Student: The target is the 16S rRNA methyltransferase RsmD from a Geminicoccaceae bacterium: MTAPRIIAGRLKNRRVKVPEGNLIRPTAERMREALFSILGAEIEGARFLDLFAGSGAIGLEALSRGASTATFVEQDPAALAALRDTIRRLGVEREARVIGRDARNLGHAHDVFDLVYADPPYRSGLHATTLDGLRQGGWIDGNSLCVTERAAEEEVASCAGFMLVDDRRYGAGCVSFYRLI

The starting antibody Fv, numbered sequentially along each chain (H: and L:), is: VH: EVQLQESGPSLVKPSQTLSLTCSVTGDSVTSLFWSWIRKFPGNKLEYMGYIFFSGATFYHPSLKSRISITRDTSKNQHYLQLSSVTTEDTATYYCANLRKGYWGEGTLVTVSA VL: DIVLTQSPATLSVTPGDSVSLSCRASQSISSRLHWYQQKSHESPRLLIKYASELMSGIPSRFSGSGSGTDFTLSINSVETEDFGMYFCQQTLDVPLTFGGGTKLEIK

A model of the two together, with the target as the first chain:
């Protein structure tokens, strides 16, 4: 499996360490490129949250493109070790925060986030619970944009208090965009 | 650098539809949200609603029956329509990207017989 | 709707003075408050997001503080370019709402 690379920005072409074993699915480079093309200027200066971070490719791409901070939530020890190693190797320790926690049980936030990406395991059924946890824990507000990734055959999640503002398909995966209402 | 400019009639008669254009330069195709806000005499600001890049809209509940926000991406423009206006709709109207803090200069619309 | 009350309505000062502008929310909004400046004939400009994060390009004499219901915008050593209107905005709940403003004017 080829290690993901940062596509654009100040870390362009740097490699992201994939965790040992086959437990973590990296977001496809095509999907990452398309996602960040849509997000565009919204990245600059953003407080970014990468839930179910895995290798951290999404949050690291955000930092490379000008996010002010990226916070990574991951609970798998191998994924955490690889992520922390990548953060150190890329020299972004000041902008990156790693939270070793179950993204299904976030608790209360210390910071509000502008942009959230949530990529739970495909077909896990966790999207609505994750959105609700973000709202109830104070991780997002009325200005925030939440992005979820799912397998293409999965039903798009509906969550009380959120409006689905866009849904995009990229091969076997989909990304959905949500706002608080 | 993103720049926003509102345009449209400065005088509208009661019961007519107020129509405004927001022209965006700099970063129009990569920005996700464009909002409309109005400032009443006396400096009271009211958030009116937004349009997302996909065309999805959110409207303030008090305006929902009268407001329409649309866009034309080929022209980098967003449009506000407010129907059945009264003198209480007299205000300076702004387009904005609130998360990034970009606002237009505003355009005063007076609703008067 | 969350109501934001700004005080004083007008604040008259001499350049060089240090000032504090108040914004009070009708319920706790944690740190979900933005500050804007609007000078005569200009667009509103975002100064501070999330109570205390100074936006890029904004002079360091501006600072924000507060959490919960009570928030303060401070200007250390006011300069002539700082006179104008200042608004707070809450971002916790939809609909987003704004304070009534404080006019900072020359004495």

All structures and outcomes here are computational predictions, not measurements.

Would H:F53Y with H:S54H outcompete the starting design? In CDR-H2, H:Phe53 grazes target Arg168, while H:Ser54 hydrogen-bonds to Val165's backbone and rests against Asp166.

Tutor: No, it is predicted to lose badly. The tyrosine still only grazes Arg168. The histidine bonds to Arg168 but gives up the backbone bond, so a small donor may suit this strand better.

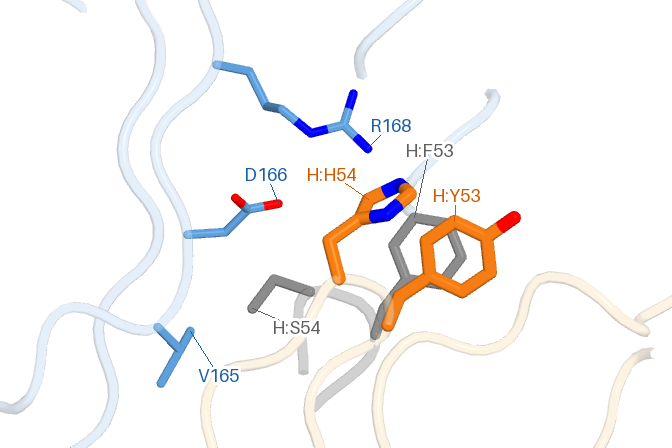
H:S54H and H:F53Y near target Val165, Asp166 and Arg168, with old side chains gray, new ones orange and target residues blue. These views use one predicted model apiece and draw its polar contacts as dashes; the description keeps to bonds found in a majority of the models.

Student: How does H:F33L with H:F52L fare? H:Phe33 lies against Leu145 and Arg179, and H:Phe52 against Leu145, Val165, Asp166 and Phe177.

Tutor: Worse, by prediction. Both leucines touch Arg179, but neither reaches Leu145. Although H:Phe53 picks up some of the lost contacts, this largely hydrophobic patch seems to need broad rings.

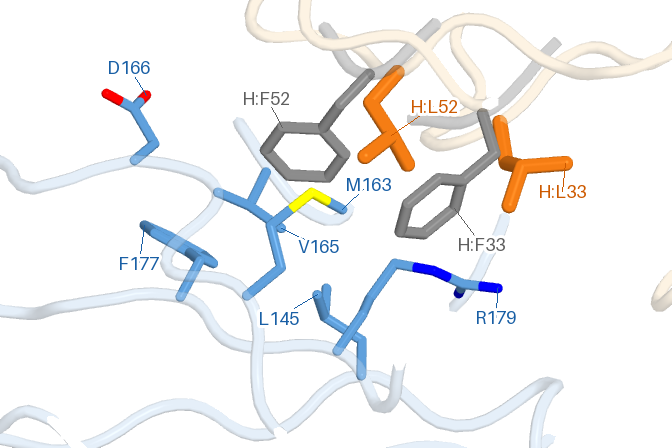
H:F52L and H:F33L near target Leu145, Val165, Phe177 and Arg179.

Student: After L:R32K and L:D93S, how well does it bind? L:Arg32 contacts Val112, Asp141 and Gly138's backbone; L:Asp93 has no lasting contact.

Tutor: Better, the predictions say, so both substitutions enter the running best. Lysine keeps the same partners and serine stays uninvolved. Removing a negative charge facing an acidic region might help, but the contacts don't explain the gain.

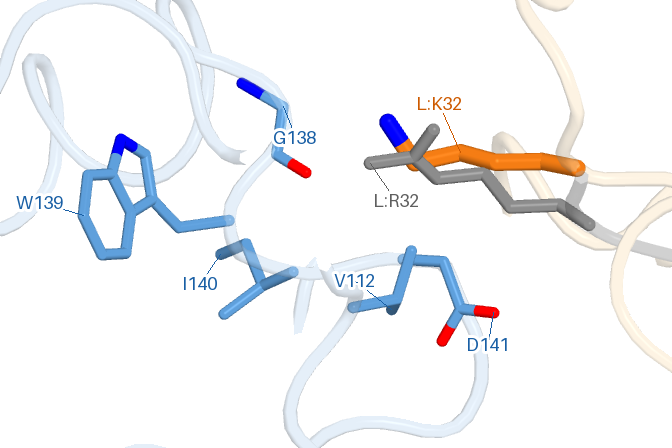
L:R32K near target Val112, Gly138 and Asp141.

Student: Do L:L92S and L:V94Y compromise recognition? Both CDR-L3 residues brush Gly142 and Leu180; L:Leu92 also grazes Asp141, and L:Val94 Ile181.

Tutor: No, predicted recognition is about unchanged. The tyrosine bonds to Arg179 and Gly142's backbone, but L:Lys32 loses its Gly138 bond, perhaps cancelling the benefit. The running best stays.

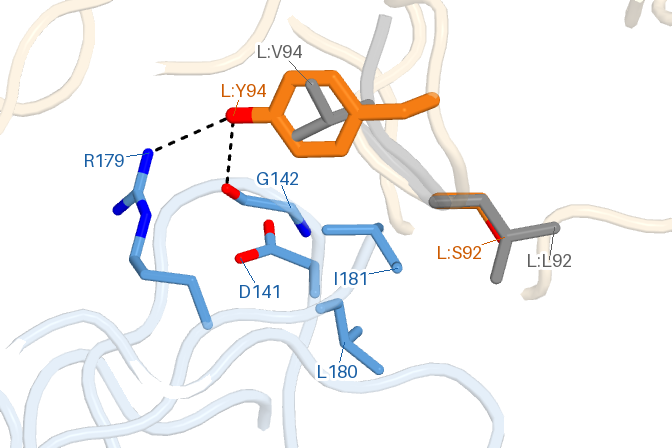
L:V94Y and L:L92S near target Gly142, Arg179, Leu180 and Ile181.

Student: Rate H:S28L with L:L92Y: helps, hurts, or neutral? H:Ser28 makes no steady contact, and L:Leu92 only skims the target.

Tutor: Neutral in the model. H:Leu28 stays clear and L:Tyr92 just brushes Gly142, so both side chains seem peripheral.

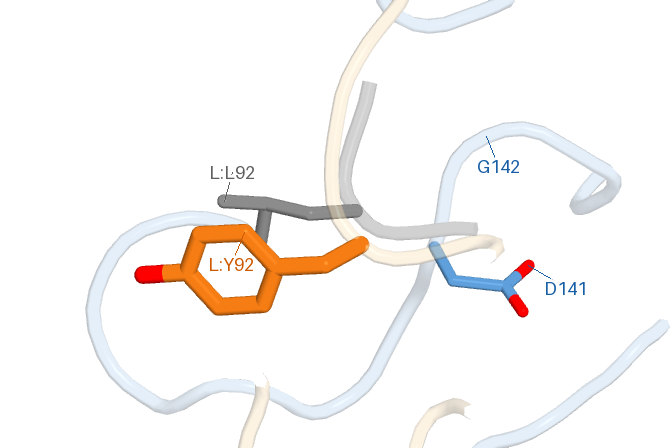
L:L92Y near target Asp141 and Gly142.

Student: Would I regret ordering H:L32R with H:Y50W? H:Leu32 nestles against Ile38, Leu39 and Glu42, and H:Tyr50 against Met163 and Arg179.

Tutor: Not really; expected binding is similar. Arginine keeps only a faint touch on Glu42, while tryptophan covers Val165 and Arg179. A loss and a gain may be balancing. Neither is kept.

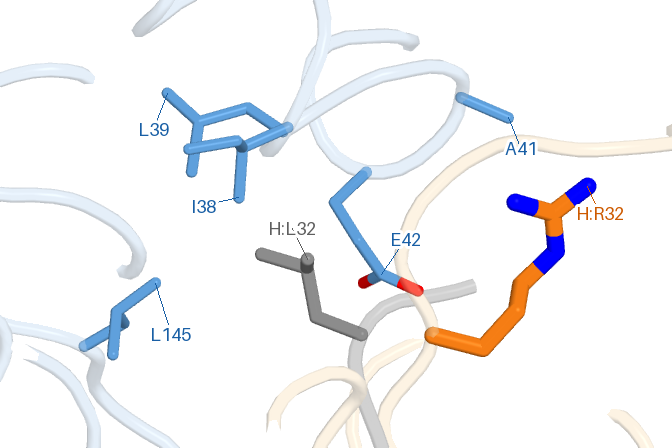
H:L32R near target Ile38, Leu39 and Glu42.

Student: Would L:E53D with L:T91N outcompete the running best? L:Glu53 forms a salt bridge with Arg47; L:Thr91 hydrogen-bonds to Asp141 and, through its backbone, Gly142.

Tutor: No, it is predicted to fall far behind. The salt bridge survives, and asparagine keeps those bonds and even adds one to Asn143. The contacts leave this loss unexplained.

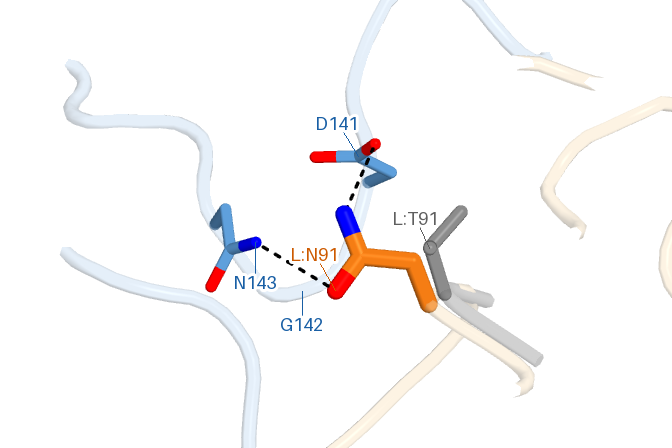
L:T91N near target Asp141, Gly142 and Asn143.

Student: How does H:S28I with L:T91I fare? H:Ser28 is off the interface, while L:Thr91 bonds to Asp141.

Tutor: Much worse, as modelled. H:Ile28 touches nothing steadily, making L:Ile91 the likelier cause: it puts a nonpolar group against Asp141 with no hydrogen bond to offer. Since asparagine also appeared in a poor variant, threonine's size may matter along with its hydroxyl.

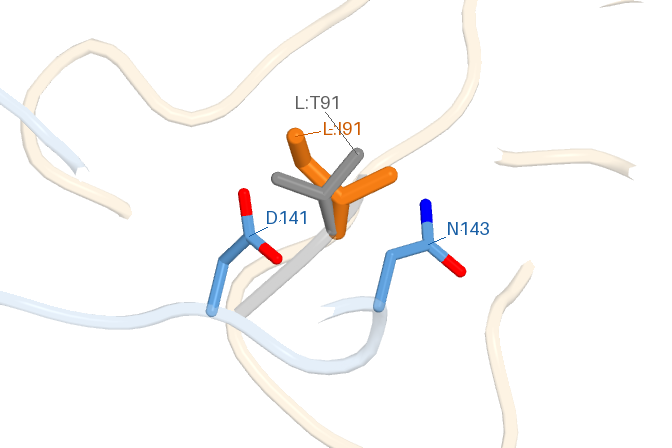
L:T91I near target Asp141 and Asn143.

Student: After H:L32Y and L:E53P, how well does it bind? H:Leu32 sits on the helix at Ile38 and Leu39; L:Glu53 pairs with Arg47.

Tutor: Less well, by prediction. Tyrosine shifts to Ala41 and Glu42, H:Ser31 takes over the helix contacts, and proline loses the salt bridge. Losing H:Leu32 was tolerated earlier, so I suspect the proline, though it isn't tested alone.

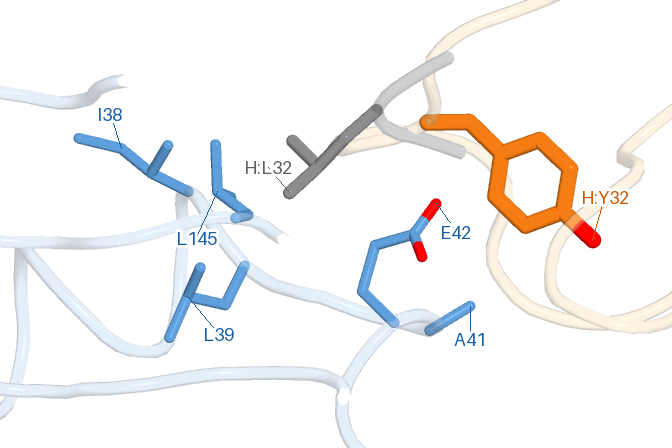
H:L32Y near target Ile38, Leu39, Ala41 and Glu42.

Student: Do L:Y50E and L:V94A compromise recognition? L:Tyr50 lies on Val112 and hydrogen-bonds to Asp141; L:Val94 brushes the target's C-terminus.

Tutor: Yes, severely, in the prediction. Alanine contacts Ile181 and glutamate pairs with Arg47. But that glutamate also sits near Asp141, plausibly trading a hydrogen bond for repulsion.

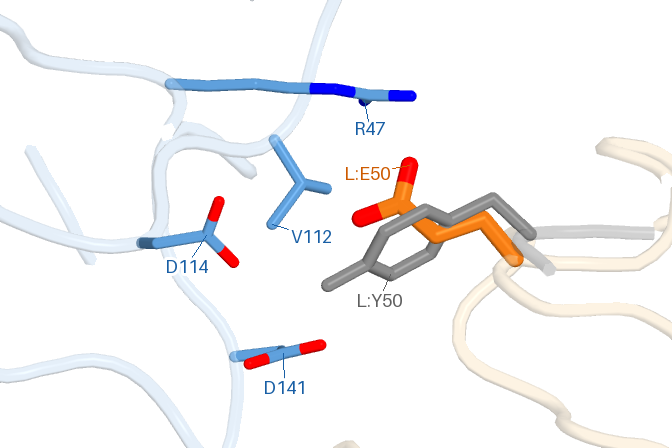
L:Y50E near target Arg47, Val112, Asp114 and Asp141.

Student: Rate L:Y50F with L:T91K. Both original residues bond to Asp141.

Tutor: The pair is predicted to hurt greatly. The binder has no reliable modelled placement, so new contacts are unknown. Removing both hydroxyls and adding a long lysine may disrupt the fit around Asp141.

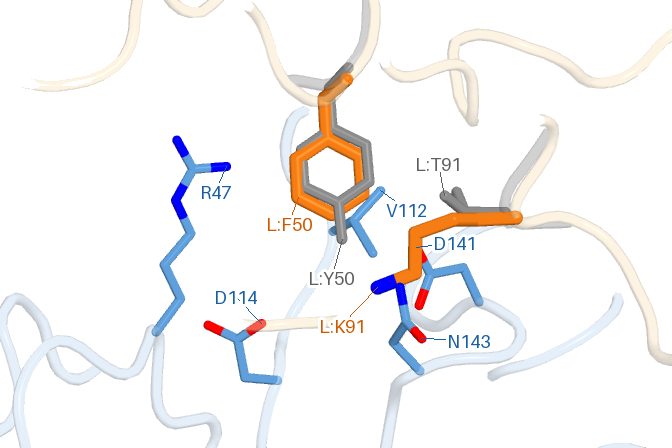
L:Y50F and L:T91K, laid onto the earlier design's pose, near target Val112, Asp141 and Asn143.

Student: Would I regret ordering H:F33L with L:Y50K? H:Phe33 covers Leu145 and Arg179, and L:Tyr50 covers Val112 and Asp141.

Tutor: Probably; predicted binding drops sharply. Leucine again misses Leu145. Lysine pairs with Asp114, but leaves Asp141 and approaches the positive Arg47. With opposite charges on neighboring target residues, a neutral donor may suit this spot best, although H:F33L could share the blame.

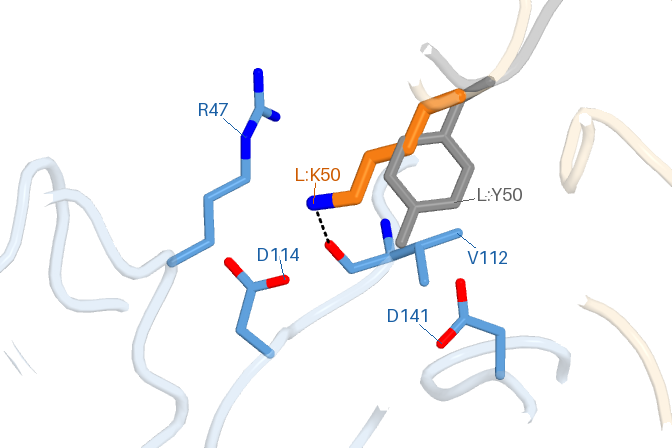
L:Y50K near target Arg47, Val112, Asp114 and Asp141.

Student: Would H:Y50F with H:L98F outcompete the running best? H:Tyr50 rests on Met163 and Arg179, and H:Leu98 grazes Asn143.

Tutor: Yes, it is predicted to, and both substitutions are carried forward. H:Phe50 lies on Val165 and Arg179, L:Val94 now meets Arg179 too, and H:Phe98 still only grazes Asn143. A ring without a hydroxyl may sit more comfortably there, but neither substitution can be credited alone.

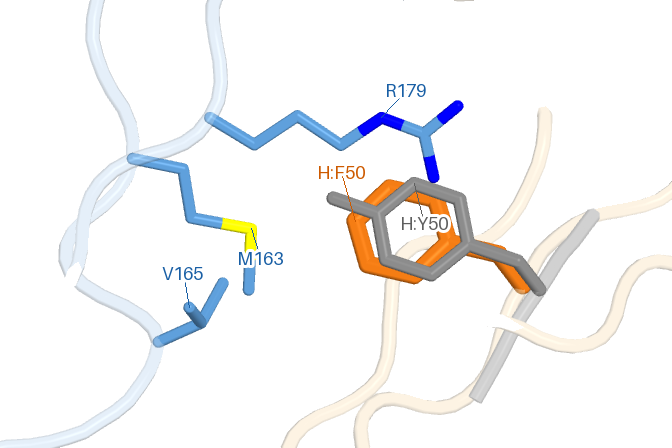
H:Y50F near target Met163, Val165 and Arg179.

Student: How does H:F58P with H:R99V fare? H:Phe58 skims Met163 and Ile181. H:Arg99, in CDR-H3, forms salt bridges with Glu42 and Asp114 and bonds to the Glu42 and Glu44 backbone.

Tutor: Far worse, in the model. Proline rests on Met163, and valine reaches only Asn143. Leaving the acidic cluster without its positive partner is the likely cost, though proline could also distort the binder's strand.

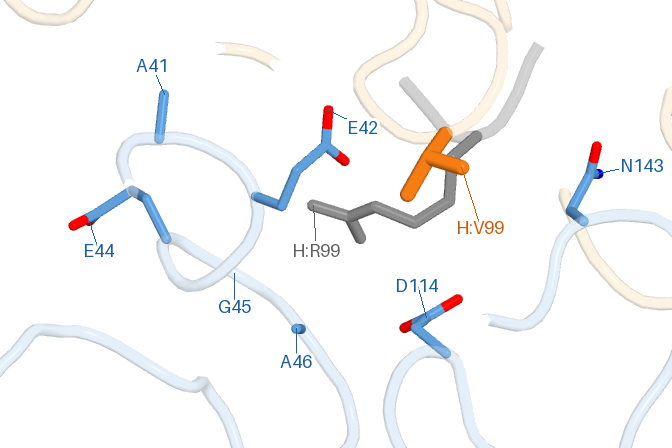
H:R99V near target Glu42, Glu44, Asp114 and Asn143.

Student: After H:F50L and H:N97Q, how well does it bind? H:Phe50 covers Val165 and Arg179; H:Asn97 hydrogen-bonds to Glu42.

Tutor: Less well, the prediction suggests. Glutamine keeps the bond, but leucine hardly reaches Arg179, and H:Phe33 and H:Phe52 both slip off Leu145. A ring at H:50 may brace its neighbors, which would fit tryptophan being tolerated.

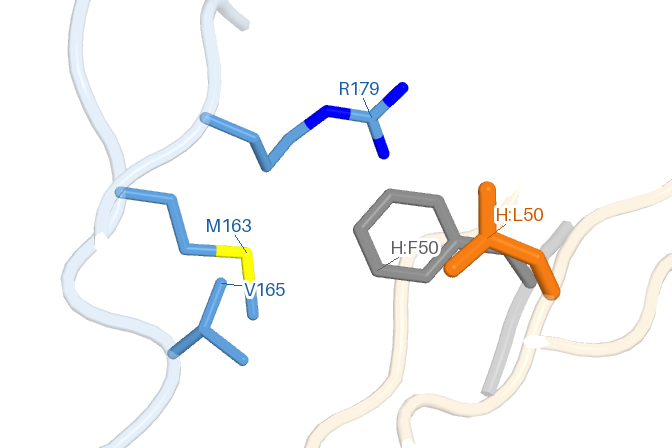
H:F50L near target Met163, Val165 and Arg179.

Student: Do H:S31K and H:R99K compromise recognition? H:Ser31 bonds to Glu42, and H:Arg99 bridges Glu42 and Asp114.

Tutor: No, computed recognition is much the same, and the running best stays. H:Lys31 only brushes Glu42. H:Lys99 keeps the Glu42 salt bridge and touches Asp114 but loses the backbone bonds. Set beside valine, this suggests that charge and reach matter most here.

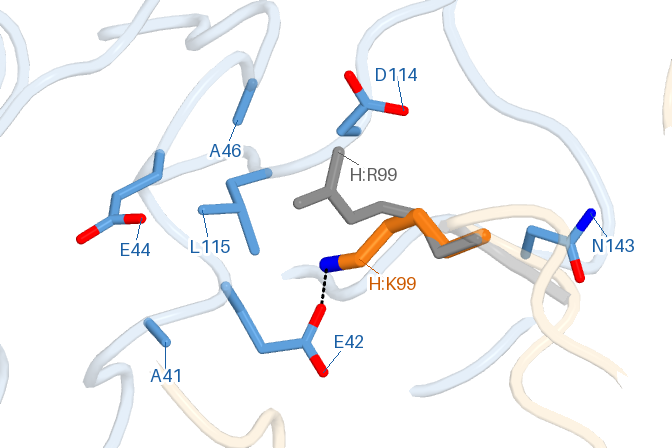
H:R99K near target Glu42, Glu44 and Asp114.

Student: Which design is best overall, and what does this target want?

Tutor: The best carries L:R32K, L:D93S, H:Y50F and H:L98F. It is predicted to bind far better than the start, with a confidently modelled interface: VH: EVQLQESGPSLVKPSQTLSLTCSVTGDSVTSLFWSWIRKFPGNKLEYMGFIFFSGATFYHPSLKSRISITRDTSKNQHYLQLSSVTTEDTATYYCANFRKGYWGEGTLVTVSA VL: DIVLTQSPATLSVTPGDSVSLSCRASQSISSKLHWYQQKSHESPRLLIKYASELMSGIPSRFSGSGSGTDFTLSINSVETEDFGMYFCQQTLSVPLTFGGGTKLEIK

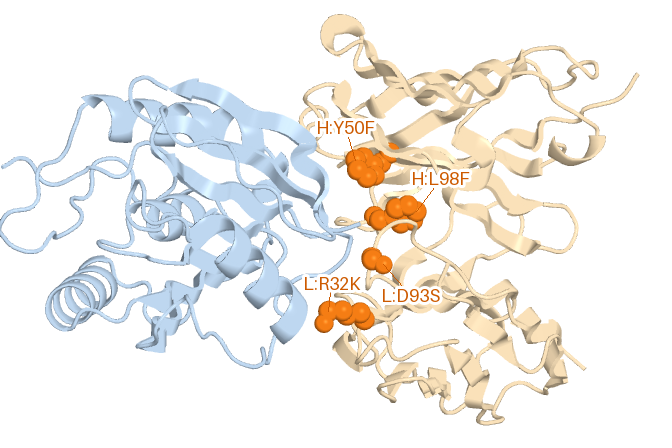
The final complex, with the target pale blue, the binder pale orange and side chains that differ from the start as orange spheres.

Tutor: Substitutions came in pairs, so single-position lessons are inferences. Over the target's strand residues Leu145, Val165, Phe177 and Arg179, the predictions favor aromatic rings at H:33, H:50 and H:52, with a small serine at H:54 bonding to the backbone.

On the acidic side, they favor a long positive side chain at H:99 for Glu42 and Asp114, and a hydrogen-bond donor at H:97. Around Asp141 they favor L:Tyr50 and L:Thr91, with L:Lys32 alongside, while L:Glu53 pairs with Arg47. H:28 and L:92 look tolerant.

They disfavor shrinking the aromatic cluster to leucines, placing either charge at L:50, enlarging L:Thr91 or putting an uncharged valine at H:99. Extra hydrogen bonds alone do not guarantee better predicted binding.